The target is eS24 from Methanobacteriales, a protein of the small ribosomal subunit. The site is a largely helical surface, rich in acidic side chains and bordered by strands and loops.

Target sequence: MEIKIIEKKENPLLNRTEIKFECEYPAEGTPNILDVKHKLVALEDSSNDLLVVDNMKPNYGVATAVGLAKIYDSIEKLNEIETKAVIAKNEEPAEEVAEEAEDAE

The binder is an antibody Fv, with this starting sequence: VH: QVQLVQSGAEVKKPGASVKVSCKASGYNFTRSKIHWVRQAPGQGLEWVGWIDPYFDMTFYAQKFRGRVTMTRDTSISTAYMELSRLRSDDTAVYYCARSPRRGIRSILDYWGRGTLVTVSS VL: QAVLTQPPSVSGAPGQRVTISCTGSSSNMGKRSSVHWYQQLPGTAPKLLIYGDDQRPSGVPDRFSGSKSGTSASLAITGLQAEDEADYYCQSFDIFTRAFVFGGGTQLTVL

In silico complex, binder last:
Amino acid sequence: MEIKIIEKKENPLLNRTEIKFECEYPAEGTPNILDVKHKLVALEDSSNDLLVVDNMKPNYGVATAVGLAKIYDSIEKLNEIETKAVIAKNEEPAEEVAEEAEDAE
Amino acid sequence: QVQLVQSGAEVKKPGASVKVSCKASGYNFTRSKIHWVRQAPGQGLEWVGWIDPYFDMTFYAQKFRGRVTMTRDTSISTAYMELSRLRSDDTAVYYCARSPRRGIRSILDYWGRGTLVTVSS
Amino acid sequence: QAVLTQPPSVSGAPGQRVTISCTGSSSNMGKRSSVHWYQQLPGTAPKLLIYGDDQRPSGVPDRFSGSKSGTSASLAITGLQAEDEADYYCQSFDIFTRAFVFGGGTQLTVL
């Protein structure tokens, strides 16, 4: 799948960057939120710990979706501001987190 | 141990191309970006760009767009940087460096030993 | 042309404290951009010395410390030793251009 950034806005009150994006997936199924999150992290040079995908809305009749993502200044601010529902949707499997920690050691 | 092993020194003529390799070991190659940074003799560090080996996604410094191509082969955990239309001021040591996707962003935590590319007529 | 500004050289005697400054802009050294420091010993590749403004990787002595205030950062070295003689680079990330940016480097001489 391919991602295009439509709009990027700073929100100084919430210490975050807000991103509107479009995801294109011709001849594929609707992409998993975590796959979208990881691709946005790579594209924005962010961190898996600081970026969340809020939602994605498929466009009617085409293989595209529009979504919102947020990049927080810190993990503390993310946990303070972000809803439990969004945090849960962006939770990575414990096994993958442990493997990444081992890679850093 | 994390290691980045780079290909050997290259001597090229102006107008040629060079392709430098960077073989990663000691971690899952697809879970980090690989950056390329060069250093001309007696000069400072200059960022060239990065490749994300999982997504096969690249981002180049503006100065190098149109002349640099970064690729990878995940089956051998190797990243490549190719620089075309070489000129004498491309003479430098070219480093690869790892940037993890977790934690504080934009860190270059492990570096290769560098590959000297000399461009002379 | 280095994007971040560092002094070209600093010097100190063994046992003394030295500092190396690094100055940028709001887009590359503001609240949303961390500063990292690299040590390059003569003839070697750079090595991560300080990350996230003030964090030390395992194996880096605690006489190395970092700080950042506004759009300026500082690397401090206390108890200066002969093996500290090296080039030191600051590095950050520009949040608008997404460019990785380096300082011009500072040559530390131990007298």

Numbering is sequential along each chain. Binder residues are marked VH or VL, and unmarked residues belong to the target. The site centres on the helix bearing His38, Lys39, Ala42, Leu43 and Glu44 and on the following loop, which begins at Asp45. It extends to Lys8, Glu10 and Asp73, and to an acidic C-terminal helix. All structures and binding effects described here are computed, and none is measured. Each variant is built from, and compared with, the working design, meaning the best design so far.

VH S106G leaves predicted binding to the target about unchanged. The serine, in CDR-H3, only grazes Asp45, whereas the glycine hydrogen-bonds to it through the backbone. Nearby, VH Arg101 loses a backbone hydrogen bond with Asn48 and VH Arg102 loses a salt bridge with Glu92, so gains and losses may cancel. The replacement is not kept.

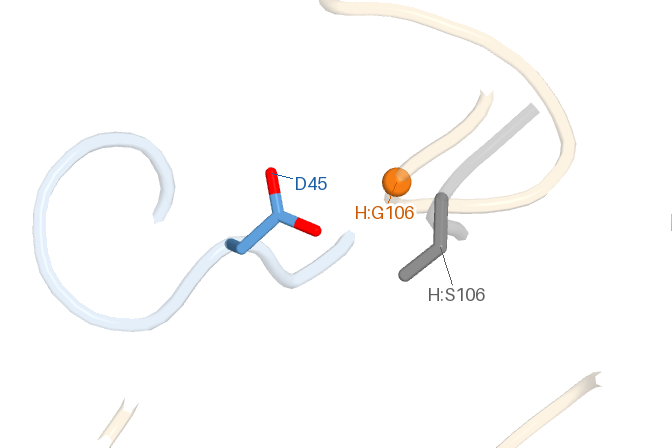
VH S106G beside target Asp45, with the old side chain in gray, the new one in orange and target residues in blue. Here and below, any dashes link polar atoms that lie close in one sampled model; some don't hold up in repeat predictions, and the text doesn't count them.

If VH F55H is engineered into this binder, the target is predicted to find it much the same partner. The CDR-H2 phenylalanine rests against His38, Lys39 and Ala42, and histidine retains the first two contacts in a shifted pose. A smaller, more polar ring appears to be tolerated here, but the working design stays as it is.

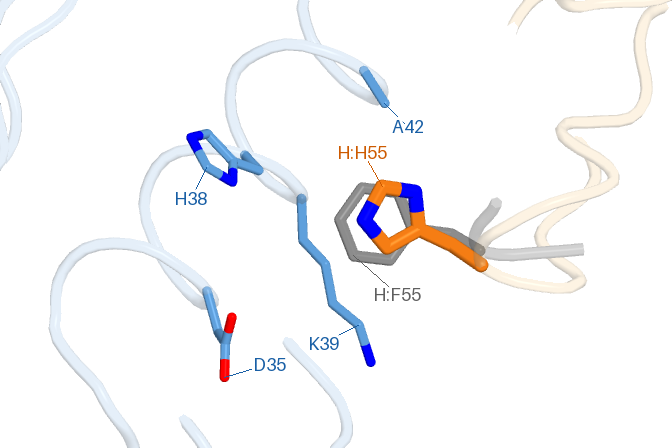
VH F55H with target Asp35, His38, Lys39 and Ala42.

VH K33R + VH F55N is expected to weaken the complex greatly. The CDR-H1 lysine forms a salt bridge with Asp45, lies against Ala42 and hydrogen-bonds to its backbone. The variant cannot be placed reliably, so its contacts are unknown. The bulkier arginine may fit the lysine's niche poorly, and asparagine removes the ring that covers the helix, but their effects cannot be separated. Neither is kept.

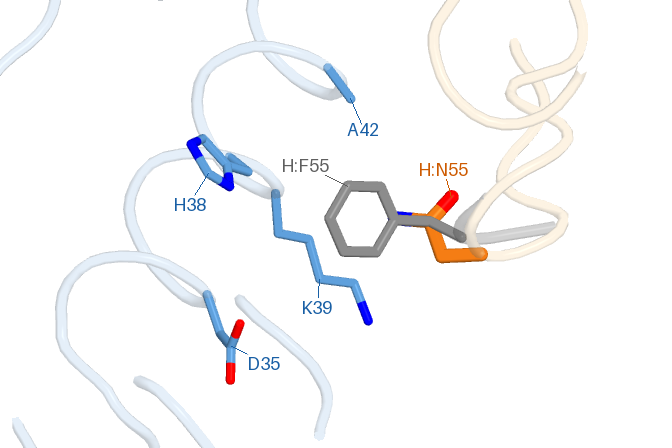
VH F55N laid onto the earlier design's pose, with target Asp35, His38, Lys39 and Ala42.

The VH M57F mutant should bind the target less avidly than the working design. The CDR-H2 methionine lies across Lys39, Ala42 and Leu43, and the mutant yields no dependable binding geometry. A flexible side chain plausibly follows this helical surface better than a rigid ring does. Methionine stays.

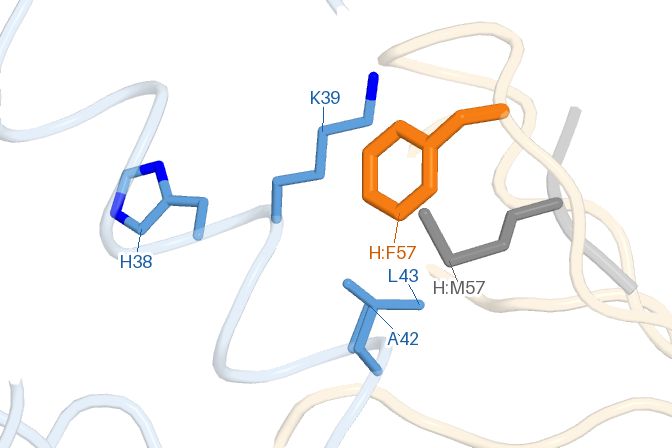
VH M57F with target His38, Lys39, Ala42 and Leu43.

For VH R31Y + VL R98H, predicted binding is down. VH Arg31, in CDR-H1, forms salt bridges with Glu99 and Asp103, while VL Arg98, in CDR-L3, pairs with Glu44 and hydrogen-bonds to the Leu43 backbone. The variant's placement is uncertain. Removing two positive charges facing an acidic surface is a possible cause, though neither replacement can be singled out, and both are dropped.

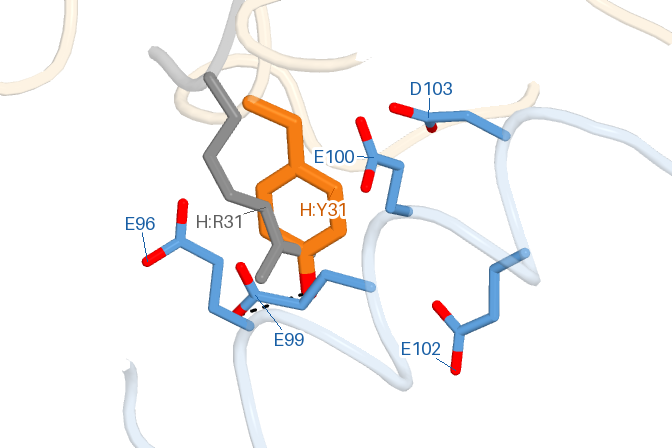
VH R31Y with target Glu96, Glu99, Glu100, Glu102 and Asp103.

VH F55Y + VL R98T leaves modelled binding essentially where it was. Tyrosine keeps the ring against His38 and Lys39. Threonine gives up the arginine's salt bridge and hydrogen bond, and scarcely reaches Lys8, Leu43 and Glu44. New hydrogen bonds from VH Ser106 to Asp45 may compensate. The pair is not carried forward.

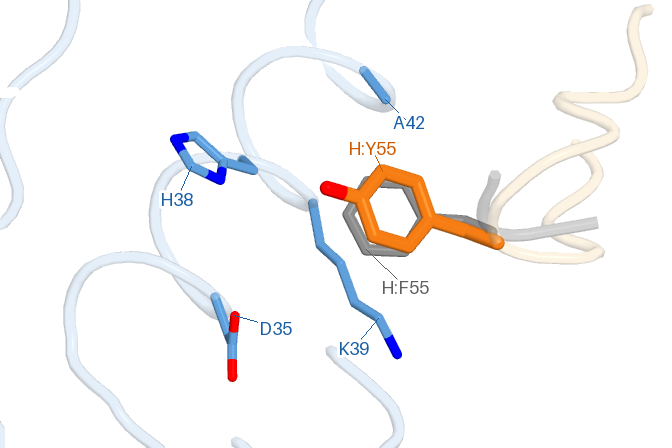
VH F55Y with target Asp35, His38, Lys39 and Ala42.

With VH F55Y + VL R98L engineered in, the binder is predicted to be a tighter partner. Leucine trades the arginine's polar bonds for packing against Leu43 and Glu44, and tyrosine adds a hydrogen bond to His38. The pose shifts, and VH Phe59 now meets Leu43. This variant differs from the preceding one only at VL position 98, so leucine outperforms threonine there, probably because its longer nonpolar side chain reaches the helix. Both replacements enter the working design.

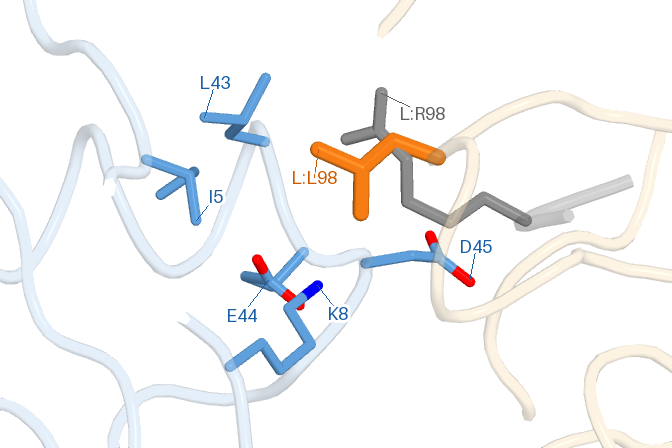
VL R98L with target Ile5, Lys8, Leu43, Glu44 and Asp45.

VH Y55N + VH M57F is expected to weaken the complex. Asparagine keeps none of the tyrosine's hold on His38 and Lys39, and phenylalanine touches Lys39 but loses the methionine's contact with Leu43. VH Lys33 also ceases to pack against Ala42. Thinner coverage of the helix is the likely cause, in line with the earlier variants containing either new residue. The pair is set aside.

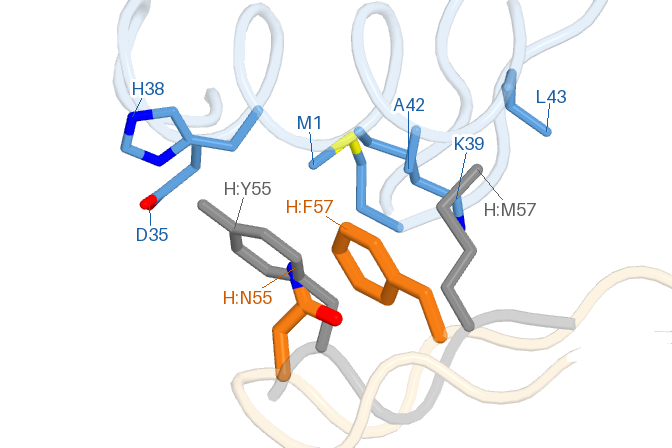
VH Y55N + VH M57F with target residues including Asp35, His38, Lys39, Ala42 and Leu43.

The VH D52L mutant is predicted to bind more avidly than the working design. Both aspartate and leucine merely brush Ala42 from CDR-H2, so direct contacts do not explain the gain. Elsewhere, VH Tyr55 gains a hydrogen bond to Asp35 and VH Arg31 a salt bridge with Glu96, while VL Arg32 loses contacts with Glu44 and Ile71. Removing a negative charge close to an acidic target may help. The leucine is carried forward.

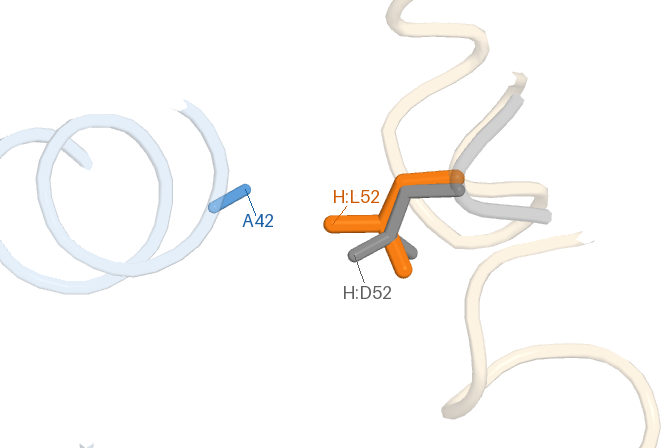
VH D52L beside target Ala42.

For VH Y55A, computed binding is down. The tyrosine hydrogen-bonds to Asp35 and His38 and packs against both, as well as Lys39, whereas alanine makes no lasting contact. This single replacement isolates the side chain's contribution, and suggests that a methyl group is too short to reach the helix. Tyrosine is retained.

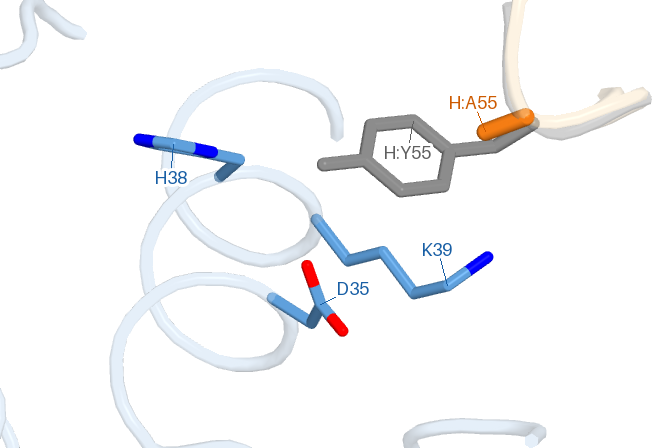
VH Y55A with target Asp35, His38 and Lys39.

VH R102G + VL F100W leaves predicted binding about unchanged. The CDR-H3 arginine pairs with Asp49 and rests on Glu100 and Ala104, while glycine only skims Ser47 and Asn48. In CDR-L3, tryptophan lies against Asp45 as phenylalanine does. Either the arginine contributes less than its contacts suggest, or the larger ring and new hydrogen bonds from VH Arg101 and VH Ser106 offset its loss. Neither replacement is adopted.

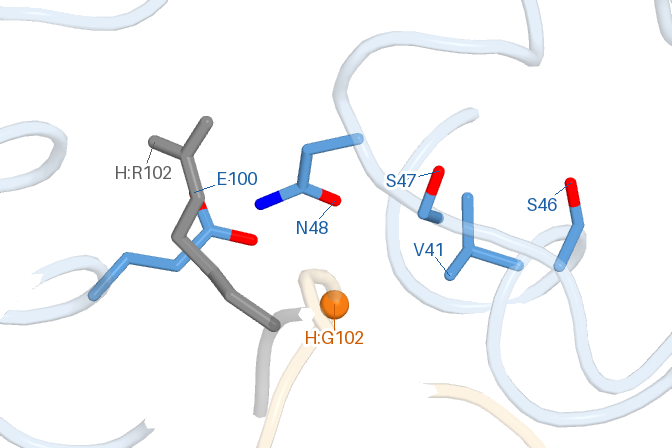
VH R102G, with the old binder laid onto the new pose, near target Val41, Ser46, Ser47, Asn48 and Glu100.

If VH S106G + VL K31P is introduced, the target is expected to find the binder a tighter partner. Glycine preserves the backbone hydrogen bond that serine now makes to Asp45. Proline, in CDR-L1, gives up the lysine's salt bridge with Asp73 and has no persistent contact. Meanwhile, VH Arg105 leaves Ser46 and Ser47 to form a salt bridge with Glu44 and a hydrogen bond to its backbone, although this brings it near the like charge of Lys8. Altered loop conformations may underlie the gain. Glycine alone is neutral in the starting design, which hints at a role for proline, but the backgrounds differ. Both join the working design.

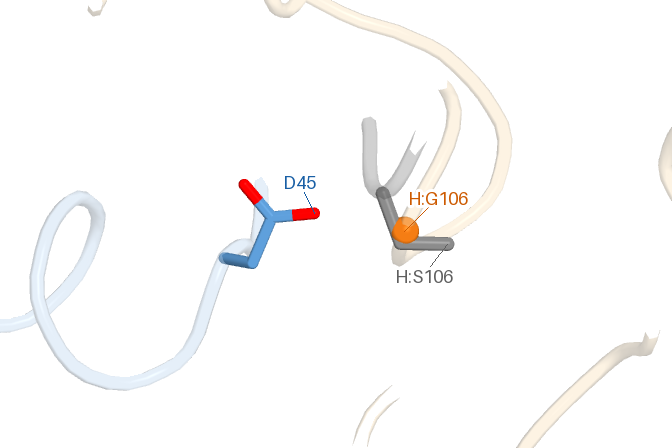
VH S106G beside target Asp45.

VH R102K + VL L98K is expected to weaken the complex greatly. VH Lys102 touches Asn48 and Glu100 but lacks the arginine's salt bridge with Asp49. VL Lys98 exchanges the leucine's contact with Leu43 for a salt bridge with Glu44, close to the positive Lys8, and VH Arg105 loses its own bonds to Glu44. Since an earlier variant tolerates losing VH Arg102, suspicion falls on repulsion and lost packing at VL position 98, though neither replacement is isolated. Both are discarded.

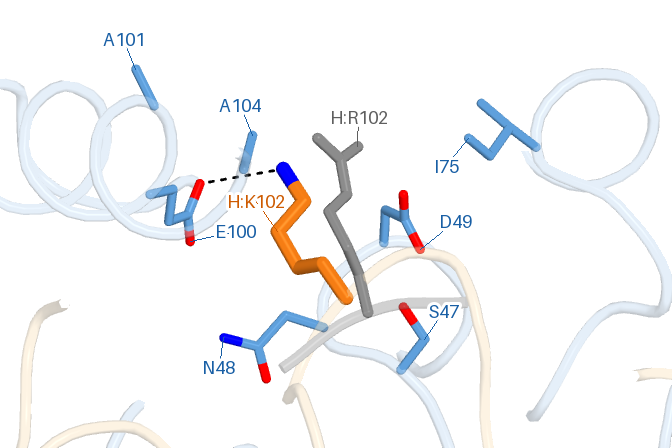
VH R102K with target residues including Ser47, Asn48, Asp49, Glu100 and Ala104.

The VH L52I + VH R101H mutant is predicted to bind far less avidly than the working design. The CDR-H3 arginine forms salt bridges with Glu96 and Asp103, whereas the shorter, mostly neutral histidine hardly reaches Glu100. Isoleucine sits more closely against Ala42 than leucine does, but VH Tyr55 loses its hold on Asp35. Lost charge pairing is a plausible cause, and disturbance of CDR-H2 may add to it. The working design is unchanged.

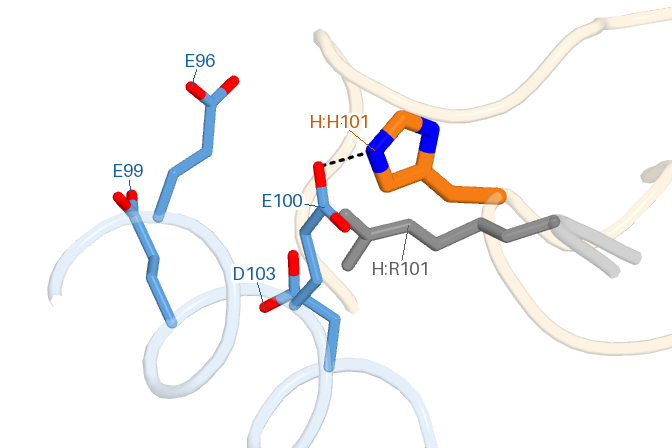
VH R101H with target Glu96, Glu99, Glu100 and Asp103.

For VL F93W + VL F100Y, modelled binding is down. In CDR-L3, VL Trp93 covers Glu44 and Asp45 just as the phenylalanine does, and VL Tyr100 replaces packing against Asp45 with a hydrogen bond. VL Leu98, however, loses contact with Leu43. The larger side chains may crowd the loop, and the new hydrogen bond may not repay the cost of burying a hydroxyl. Both phenylalanines stay.

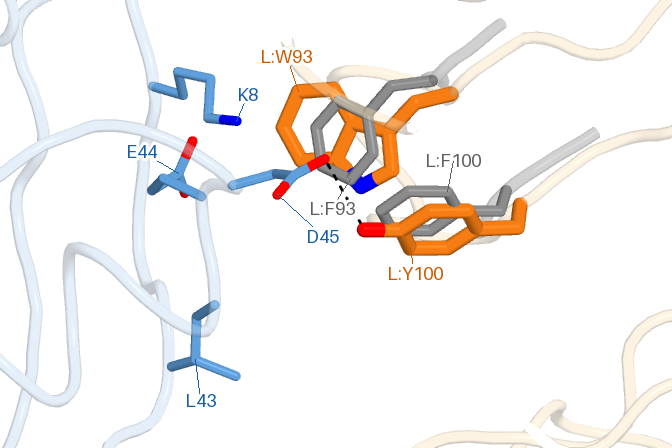
VL F93W + VL F100Y with target Lys8, Leu43, Glu44 and Asp45.

VL R32F leaves computed binding about the same. The CDR-L1 arginine forms salt bridges with Glu10 and Asp73, while phenylalanine simply leans on Glu10. Charge pairs often give little net benefit when water competes for them, which may be why packing can substitute here. The replacement is not kept.

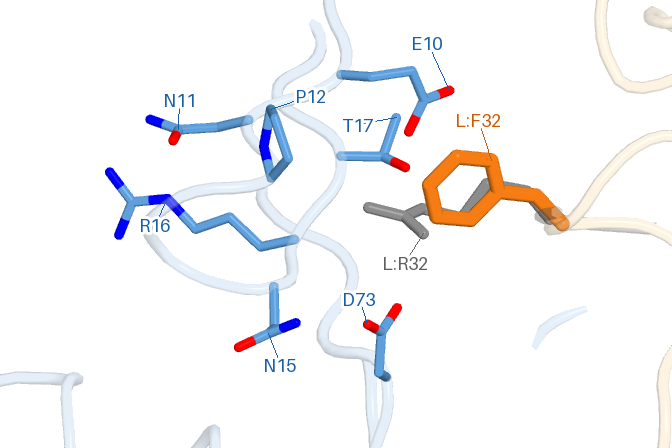
VL R32F with target residues including Glu10, Asn11, Pro12 and Asp73.

The best design overall carries VH D52L + VH F55Y + VH S106G + VL K31P + VL R98L. It is predicted to bind far better than the starting design, and its interface is modelled with confidence.

Its sequence is: VH: QVQLVQSGAEVKKPGASVKVSCKASGYNFTRSKIHWVRQAPGQGLEWVGWILPYYDMTFYAQKFRGRVTMTRDTSISTAYMELSRLRSDDTAVYYCARSPRRGIRGILDYWGRGTLVTVSS VL: QAVLTQPPSVSGAPGQRVTISCTGSSSNMGPRSSVHWYQQLPGTAPKLLIYGDDQRPSGVPDRFSGSKSGTSASLAITGLQAEDEADYYCQSFDIFTLAFVFGGGTQLTVL

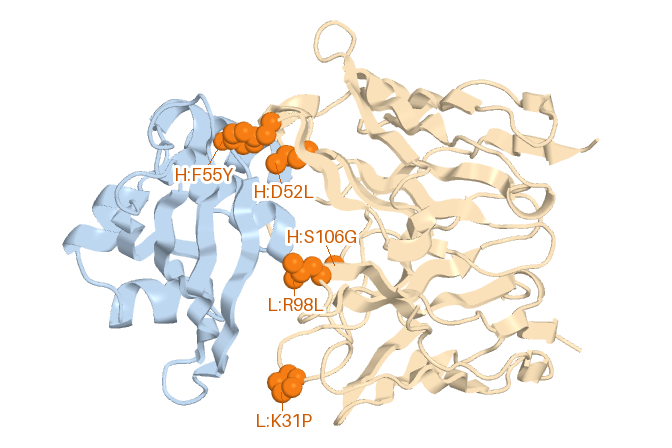
The whole final complex, with the target in pale blue, the binder in pale orange and the side chains that differ from the start as orange spheres.

The predictions favor a binder that covers the target helix from Asp35 to Glu44 with aromatic and nonpolar side chains. VH position 55 suits a ring, with tyrosine able to add hydrogen bonds to Asp35 and His38. Flexible methionine suits VH position 57, and leucine suits both VH position 52 and VL position 98. VH Trp50 and VH Phe59 complete the packing around Ala42 and Leu43.

At the acidic parts of the site, the predictions favor well-placed positive charge. VH Lys33 pairs with Asp45, which is also held by the VH Gly106 backbone and flanked by VL Phe93 and VL Phe100. VH Arg105 pairs with Glu44, and VH Arg31 and VH Arg101 reach the C-terminal helix. Not every salt bridge appears necessary, since variants lacking those of VL Lys31, VL Arg32 or VH Arg102 can fare as well or better.

The predictions disfavor aspartate at VH position 52, alanine at VH position 55 and phenylalanine at VH position 57. With less certainty, because the evidence comes from paired replacements, they also argue against asparagine at VH position 55, lysine at VL position 98, enlarging both CDR-L3 rings beside Asp45, and replacing VH Arg31, VH Lys33 or VH Arg101.